User: The target is a PPOX class probable F420-dependent enzyme from Actinomycetes.

Target sequence: MSKPDIPSEVVELLKKPNPAVMATVRPDGAPVSVATWYLWDDGRILLNLDAGRKRLEHLRADPRVSLTVLDSDSWYRHVSLQGTVTIEPDPDLSGIDRLSRHYTDKPYPDRDRPRVNAWLDIDTYHTWG

Starting minibinder: DEESPDERFLRFALRLAESEPDPSMREFMRELAEEARDSDNRRKRRTPMAALMFLLDEDFPDD

Here is the predicted structure of the unmutated complex.
Amino acid sequence: MSKPDIPSEVVELLKKPNPAVMATVRPDGAPVSVATWYLWDDGRILLNLDAGRKRLEHLRADPRVSLTVLDSDSWYRHVSLQGTVTIEPDPDLSGIDRLSRHYTDKPYPDRDRPRVNAWLDIDTYHTWG
Amino acid sequence: DEESPDERFLRFALRLAESEPDPSMREFMRELAEEARDSDNRRKRRTPMAALMFLLDEDFPDD
Repeated sequence: MSKPDIPSEVVELLKKPNPAVMATVRPDGAPVSVATWYLWDDGRILLNLDAGRKRLEHLRADPRVSLTVLDSDSWYRHVSLQGTVTIEPDPDLSGIDRLSRHYTDKPYPDRDRPRVNAWLDIDTYHTWG
Repeated sequence: DEESPDERFLRFALRLAESEPDPSMREFMRELAEEARDSDNRRKRRTPMAALMFLLDEDFPDD
């Protein structure tokens, strides 16, 4: 309920399949950042991970995430989102398929490895450019 | 006749695809690399390959 009012021009940037970096926190407090896919979905961000990643264990212990999205035209135009994720299974792979089709126009090819969705609820945002 | 930085990256991406043991993922990676080349590296199309590489390489250094 207490999500920020994100301007329409920022939403339009988030709707594009831009490069993005997700930052998470390890149990020892150390930051980790990785490139990832994201999808804007009506005020929330869909993220997806292989269920065997250590980052999933980290997110279950500390759900805080920072996601930086860079405009594919110019990296200095970007949005940083901060919030927390809610983890749920992706048993039919529909979550990763939504991301794959968004970025590649194709379904995700690996059908055997289990995956999870991580839904980012946005607490704050910052934009530049 | 010299290879551009974009052509060098594409050649690397294709070699990486060839090393992928899963045939479906290998073909997927190969197709994305070829699409990036054919699209003339237009701004709107160059992110699929980078995003694929990131997603496929999301293992953390701590393991």

Expert: All structures and binding changes here are computed by a model, not measured.

User: The first round is D57→E, in the binder's third helix, where D57 has no steady target contact. Is it predicted to bind better or worse than the start?

Expert: About the same, by prediction, so the start remains the current lead. The pose shifts, and E57 lies against the target's V34 and A35 and forms a salt bridge with R55, to no net benefit.

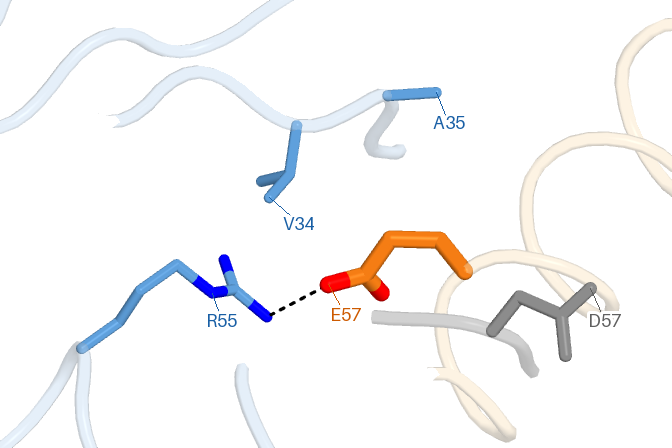
D57→E beside the target's V34, A35 and R55, with the old side chain gray, the new one orange and target residues blue. The close-ups each come from a single predicted structure, whose polar contacts are dashed; the discussion ignores those that don't recur across predictions.

User: Would P61→G be expected to raise or lower binding? This proline in the binder's tail has no lasting contact.

Expert: Neither is expected, and it is not kept. G61 only grazes the target's R53.

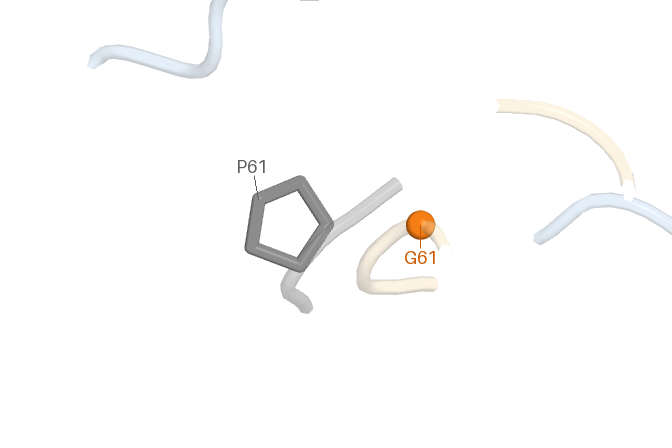
P61→G, with the old binder laid onto the new pose and no target residue close enough to draw.

User: Would ordering F28→L/F54→M/E58→R/D62→L give me a better predicted binder? F28, in the second helix, rests on the target's T104, K106 and P109. F54 brushes its T36, while E58 and D62 pair with its R115 and R26.

Expert: No, a worse one is predicted, with no reliable pose. Removing an aromatic ring and the acids that face target arginines could all contribute.

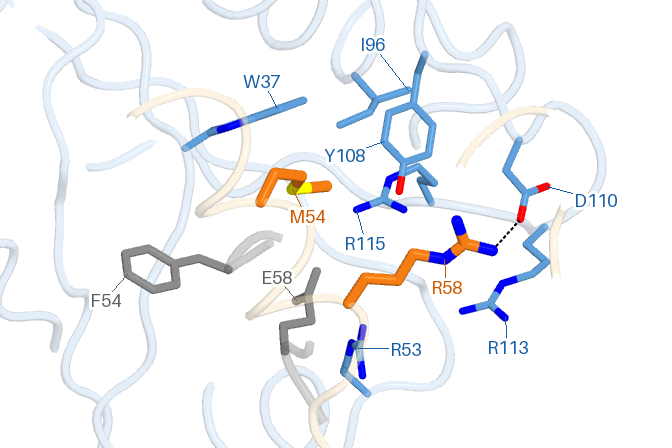
E58→R and F54→M near the target's W37, R53, Y108 and R115.

User: How does F28→H/E35→K/R43→Y compare with the current lead? F28 has those same partners, E35 pairs with the target's K106, and R43 skims its D73.

Expert: Predicted binding is worse, and the model cannot place the binder with confidence. Histidine is more polar than phenylalanine, and K35 may repel K106, but neither is tested alone.

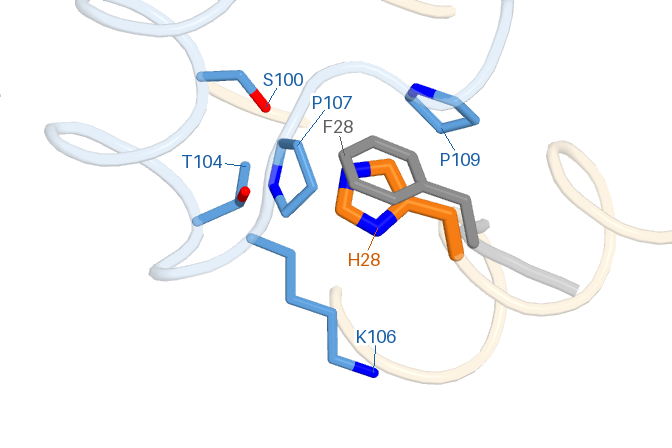
F28→H beside the target's T104, K106 and P109.

User: Which way would M25→I/T47→A move predicted binding? M25, in the second helix, lies on the target's Y108, P109 and D110 loop. T47, in the third, just reaches its P17.

Expert: Up, most likely, making this the current lead. I25 contacts only P109, and A47 meets the target's T104. The binder's S24 hydrogen-bonds to the P109 backbone and its E31 pairs with K106, though its D22 nears the like-charged D110. The gain may come from how the helices settle.

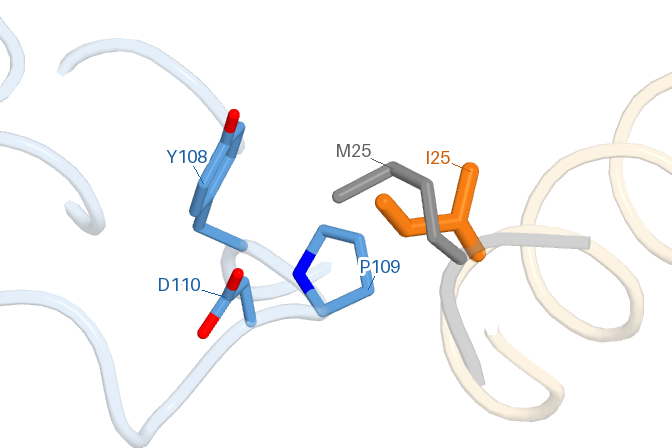
M25→I beside the target's Y108, P109 and D110.

User: Is E3→L/L56→I worth ordering? Neither E3, near the binder's N-terminus, nor L56, in its third helix, steadily touches the target.

Expert: No, it is predicted to be far worse, with no dependable pose. Contacts do not explain this. Isoleucine's branching near the backbone might disturb the helix.

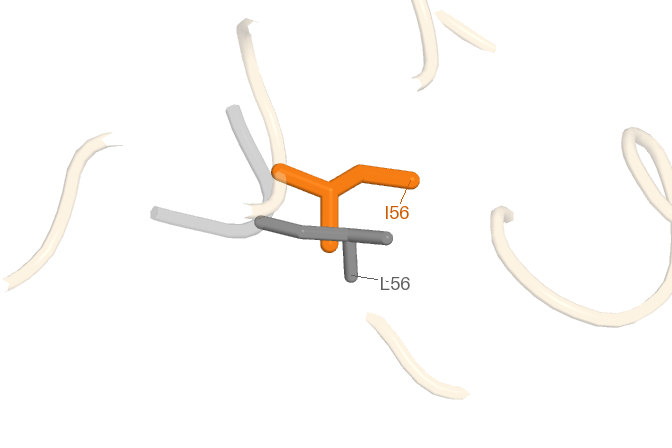
L56→I, with no target residue close enough to draw.

User: Is M53→T/D62→Q expected to bind better or worse? The binder's M53 sits on the target's P19 and A35, and D62 now lies against its K54.

Expert: Far worse, the model predicts, and it finds no convincing pose. Short, polar threonine may cover that nonpolar patch poorly, though the tail's lost charge could also matter.

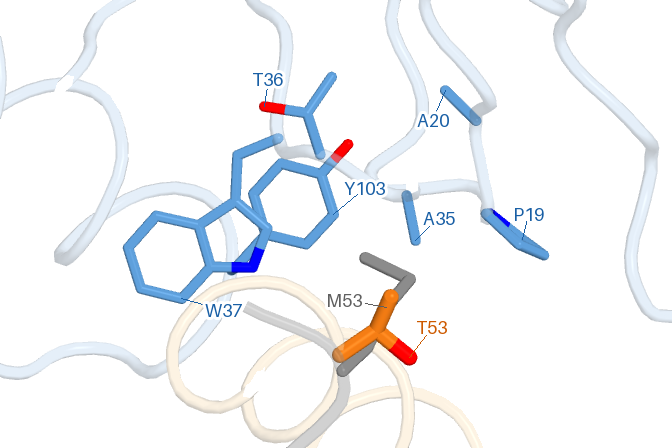
M53→T near the target's P19, A35 and W37.

User: Would M53→A/D57→E/D62→P raise or lower predicted binding? M53 and D62 sit as before. D57 now pairs with the target's R55 and has a backbone hydrogen bond with its R53.

Expert: It is expected to fall sharply, again without a trustworthy pose. D57→E was harmless earlier, which casts suspicion on shrinking M53 or altering D62.

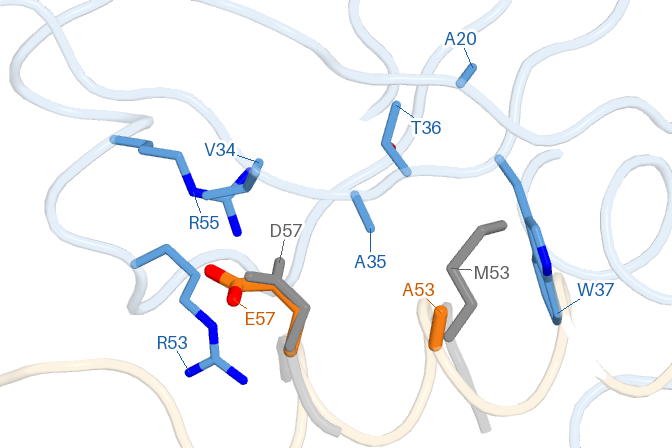
D57→E and M53→A near the target's V34, A35, R53 and R55.

User: Should I order P48→L/D59→Q/D63→Y? In the third helix, P48 has no regular contact and D59 grazes the target's R53. The terminal D63 rests on its K54.

Expert: Yes, predicted binding improves, and this becomes the current lead. In a shifted pose, L48 meets the target's T104, while Y63 covers V32 and V34 and has a backbone hydrogen bond with R53. Q59 holds nothing steadily. The binder's A51 picks up the target's W37, but the S24 and E31 bonds go. Added nonpolar packing and removing a helix proline may both help.

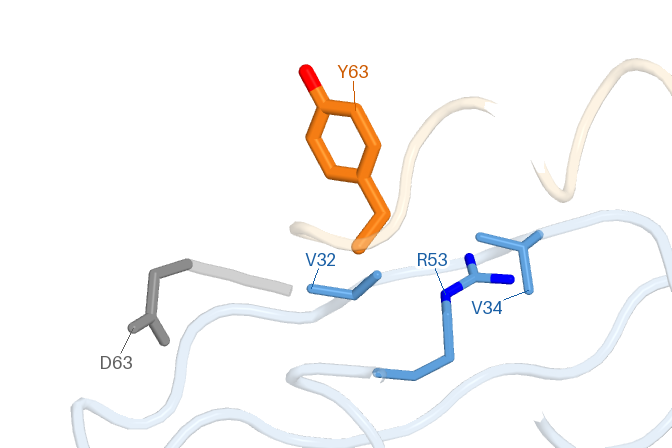
D63→Y near the target's V32, V34 and R53, with the old binder laid onto the new pose.

User: Would F28→N/Y63→Q do better or worse? F28 still lies on the target's T104, K106 and P109, and Y63 has the contacts just described.

Expert: Far worse in the prediction, with no credible pose. Small polar amides probably cannot replace the rings' packing, though the losses cannot be separated.

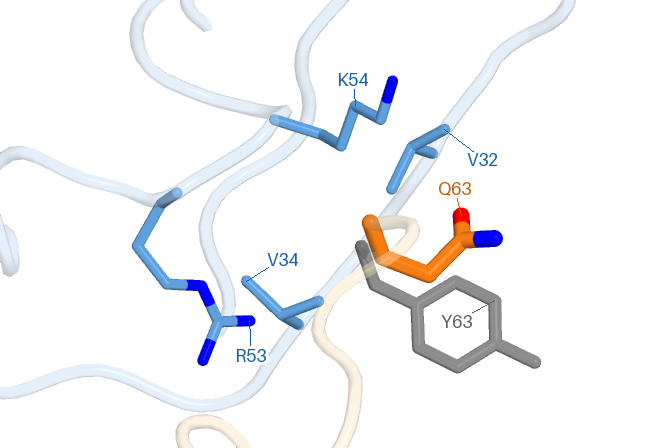
Y63→Q near the target's V32, V34, R53 and K54.

User: What would E35→D/F54→L do to computed binding? E35 pairs with the target's K106, and F54 now nestles among its P19, A35, T36, W37 and Y103.

Expert: Lower it, the model predicts. D35 keeps the salt bridge, but L54 loses P19, and the binder's I25, E58 and P61 lose contacts too. Leucine may underfill this partly aromatic pocket.

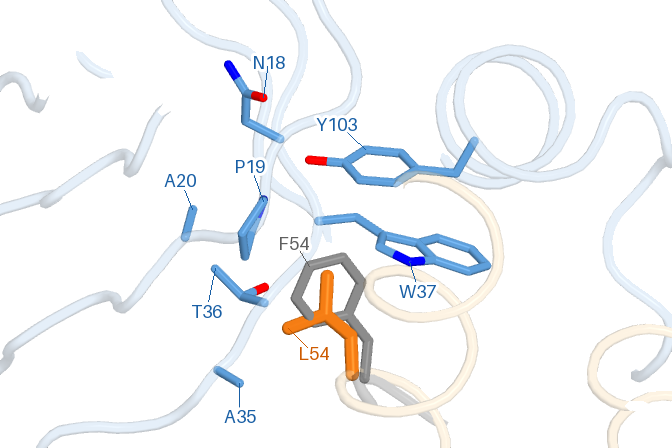
F54→L among the target's P19, A35, T36, W37 and Y103.

User: Would R43→Q/R46→K/D57→E/F60→Y be a better order? Along the third helix, R43 brushes the target's K16 and R46 hydrogen-bonds to its S72 backbone. D57 touches its V34 and pairs with R53, where F60 has a backbone hydrogen bond.

Expert: Yes, a better binder is predicted, and it becomes the current lead. Q43 hydrogen-bonds to the target's D73, K46 leans on S72, E57 keeps V34, and Y60 skims R53. The binder's I25 regains D110, while its M53 leaves A35. With gains and losses mixed, no single change earns the credit.

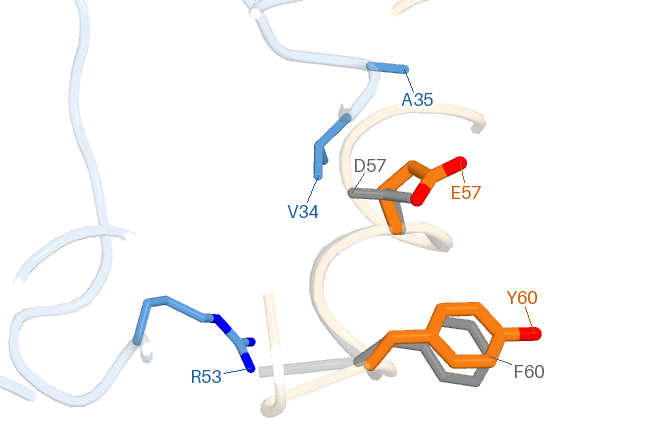
D57→E and F60→Y near the target's V34, A35 and R53.

User: Is F28→V alone better or worse? The ring still contacts the target's T104, K106 and P109.

Expert: Far worse, by prediction, with no reliable pose. This isolates position 28. Valine is nonpolar too, so size and shape probably matter, although it also suits helices less well.

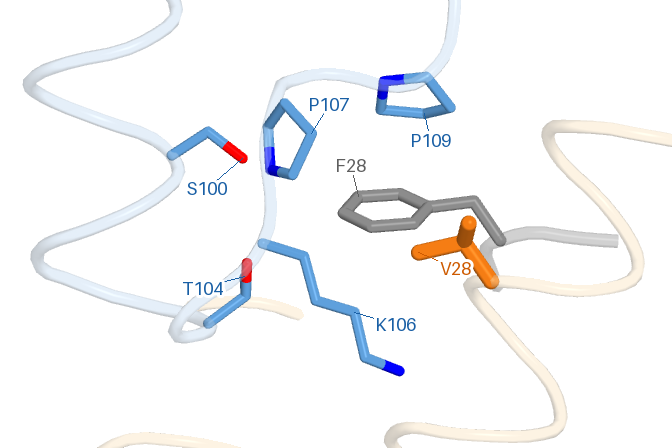
F28→V beside the target's T104, K106 and P109.

User: Is D22→N/E57→Q/P61→G/Y63→F predicted to raise or lower binding? The binder's D22 sits near the target's like-charged D110, E57 touches V34, P61 grazes R53 and K54, and Y63 rests on V32.

Expert: It is expected to stay level, so the current lead stands. N22 brushes D110, Q57 keeps V34, and G61 and F63 form backbone hydrogen bonds around R53 to R55. The binder's F28 loses the target's T104 and its I25 loses Y108, perhaps offsetting the tail's gains.

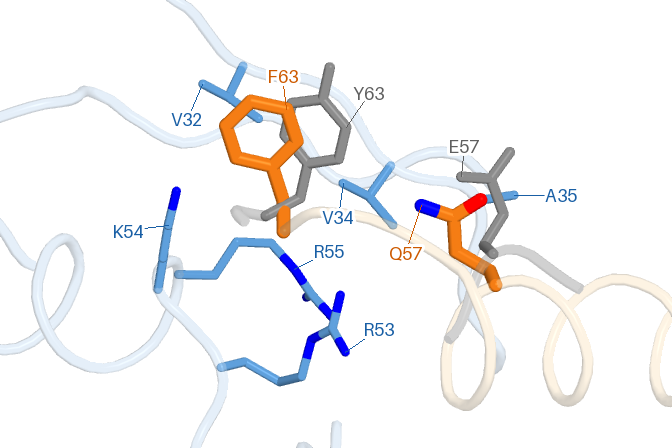
Y63→F and E57→Q near the target's V32, V34, R53, K54 and R55.

User: Would ordering just P61→G be expected to get me a better binder? P61 still only skims the target's R53 and K54.

Expert: Yes, the model predicts so, and this is now the current lead. G61 and E57 gain backbone hydrogen bonds with R53, and E58 bonds to the target's D50 backbone, although the binder's I25 lets go of its loop. This change was neutral at the start, so glycine's flexibility may pay only in the remodelled tail.

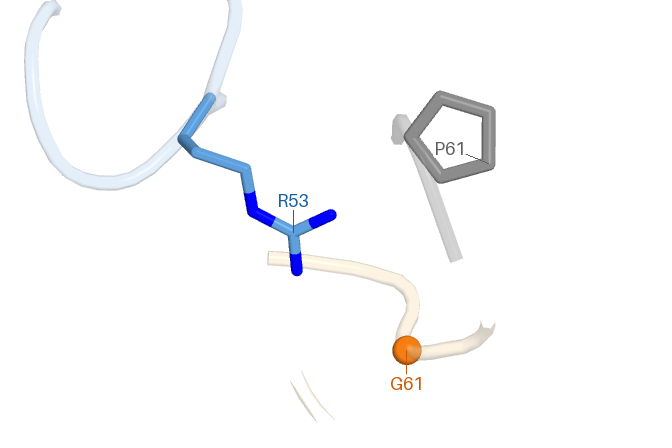
P61→G beside the target's R53, with the old binder laid onto the new pose.

User: Is F54→M predicted to bind better or worse? F54 contacts the target's P19, A35, T36, W37 and Y103.

Expert: Worse, as modelled. Like leucine, methionine loses P19, and new contacts from the binder's A50 and E58 do not compensate. A broad ring seems to fill this pocket better.

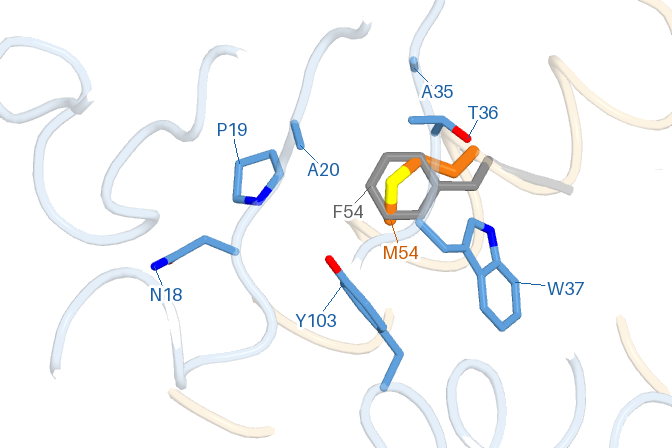
F54→M among the target's P19, A35, T36, W37 and Y103.

User: Would E20→V/D22→T/D62→P push modelled binding up or down? All are binder loop residues. E20 has no steady contact, D22 is near the target's D110, and D62 brushes its R53 and K54.

Expert: Up, most likely, giving a new current lead. V20 stays clear, T22 grazes D110, and P62 sits much as D62 did. The binder's S24 and I25 settle onto the target's P109, though its F54 loses P19 and A35. Easing repulsion from D110 may help, but D22→N brought no net gain in other company. D62→P being tolerated here also points to M53→A in that earlier loss.

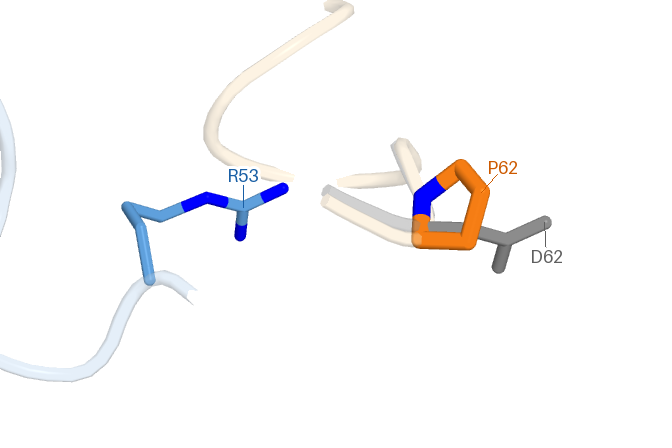
D62→P beside the target's R53.

User: Would you order F28→M/L32→P/R42→E/E58→Q? F28 lies on the target's T104, K106 and P109, L32 on its T104, and R42 pairs with its D73. E58 pairs with the target's R115 and has hydrogen bonds involving the backbone at D50 and R53, despite D50's like charge.

Expert: No, it is predicted to be far worse, with no convincing pose. Proline may break the second helix, E42 may repel D73, and both the ring and the R115 partner are gone.

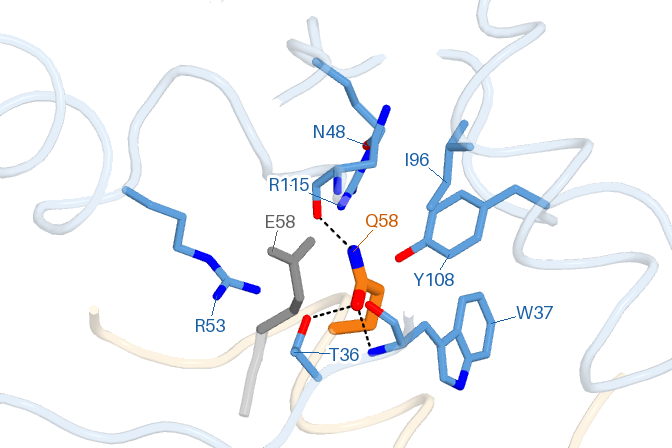
E58→Q near the target's R53, Y108 and R115.

User: Which design is best overall?

Expert: The lead that gained E20→V/D22→T/D62→P. It is predicted to bind far better than the start, with a confidently modelled interface.

Final sequence: DEESPDERFLRFALRLAESVPTPSIREFMRELAEEARDSDNRQKRKALMAALMFLLEEQYGPY

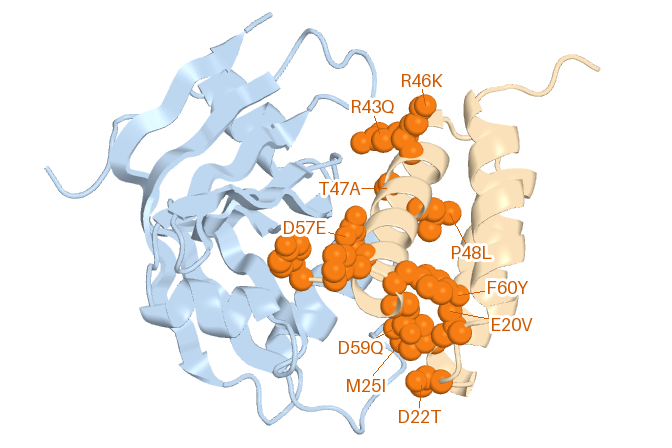
The final complex, with the target pale blue, the binder pale orange and side chains that differ from the start as orange spheres.

User: What does this target want from a binder?

Expert: The predictions favor phenylalanine at binder positions 28 and 54, the first against the target's T104, K106 and P109, the second against T36, W37 and I96. Around them, they favor nonpolar packing: I25 and L55 on the target's Y108, L32 and L48 on T104, and small alanines at 47, 50 and 51 against P17, P19 and W37.

The best design also pairs its E35, R42 and E58 with the target's K106, D73 and R115, though none is tested alone. In the tail, the model prefers flexible G61 beside the target's R53 and an aromatic residue at 63 across V32, K54 and R55.

The predictions argue against shrinking either phenylalanine and, less directly, against shortening M53, reversing those paired charges or putting proline in the second helix.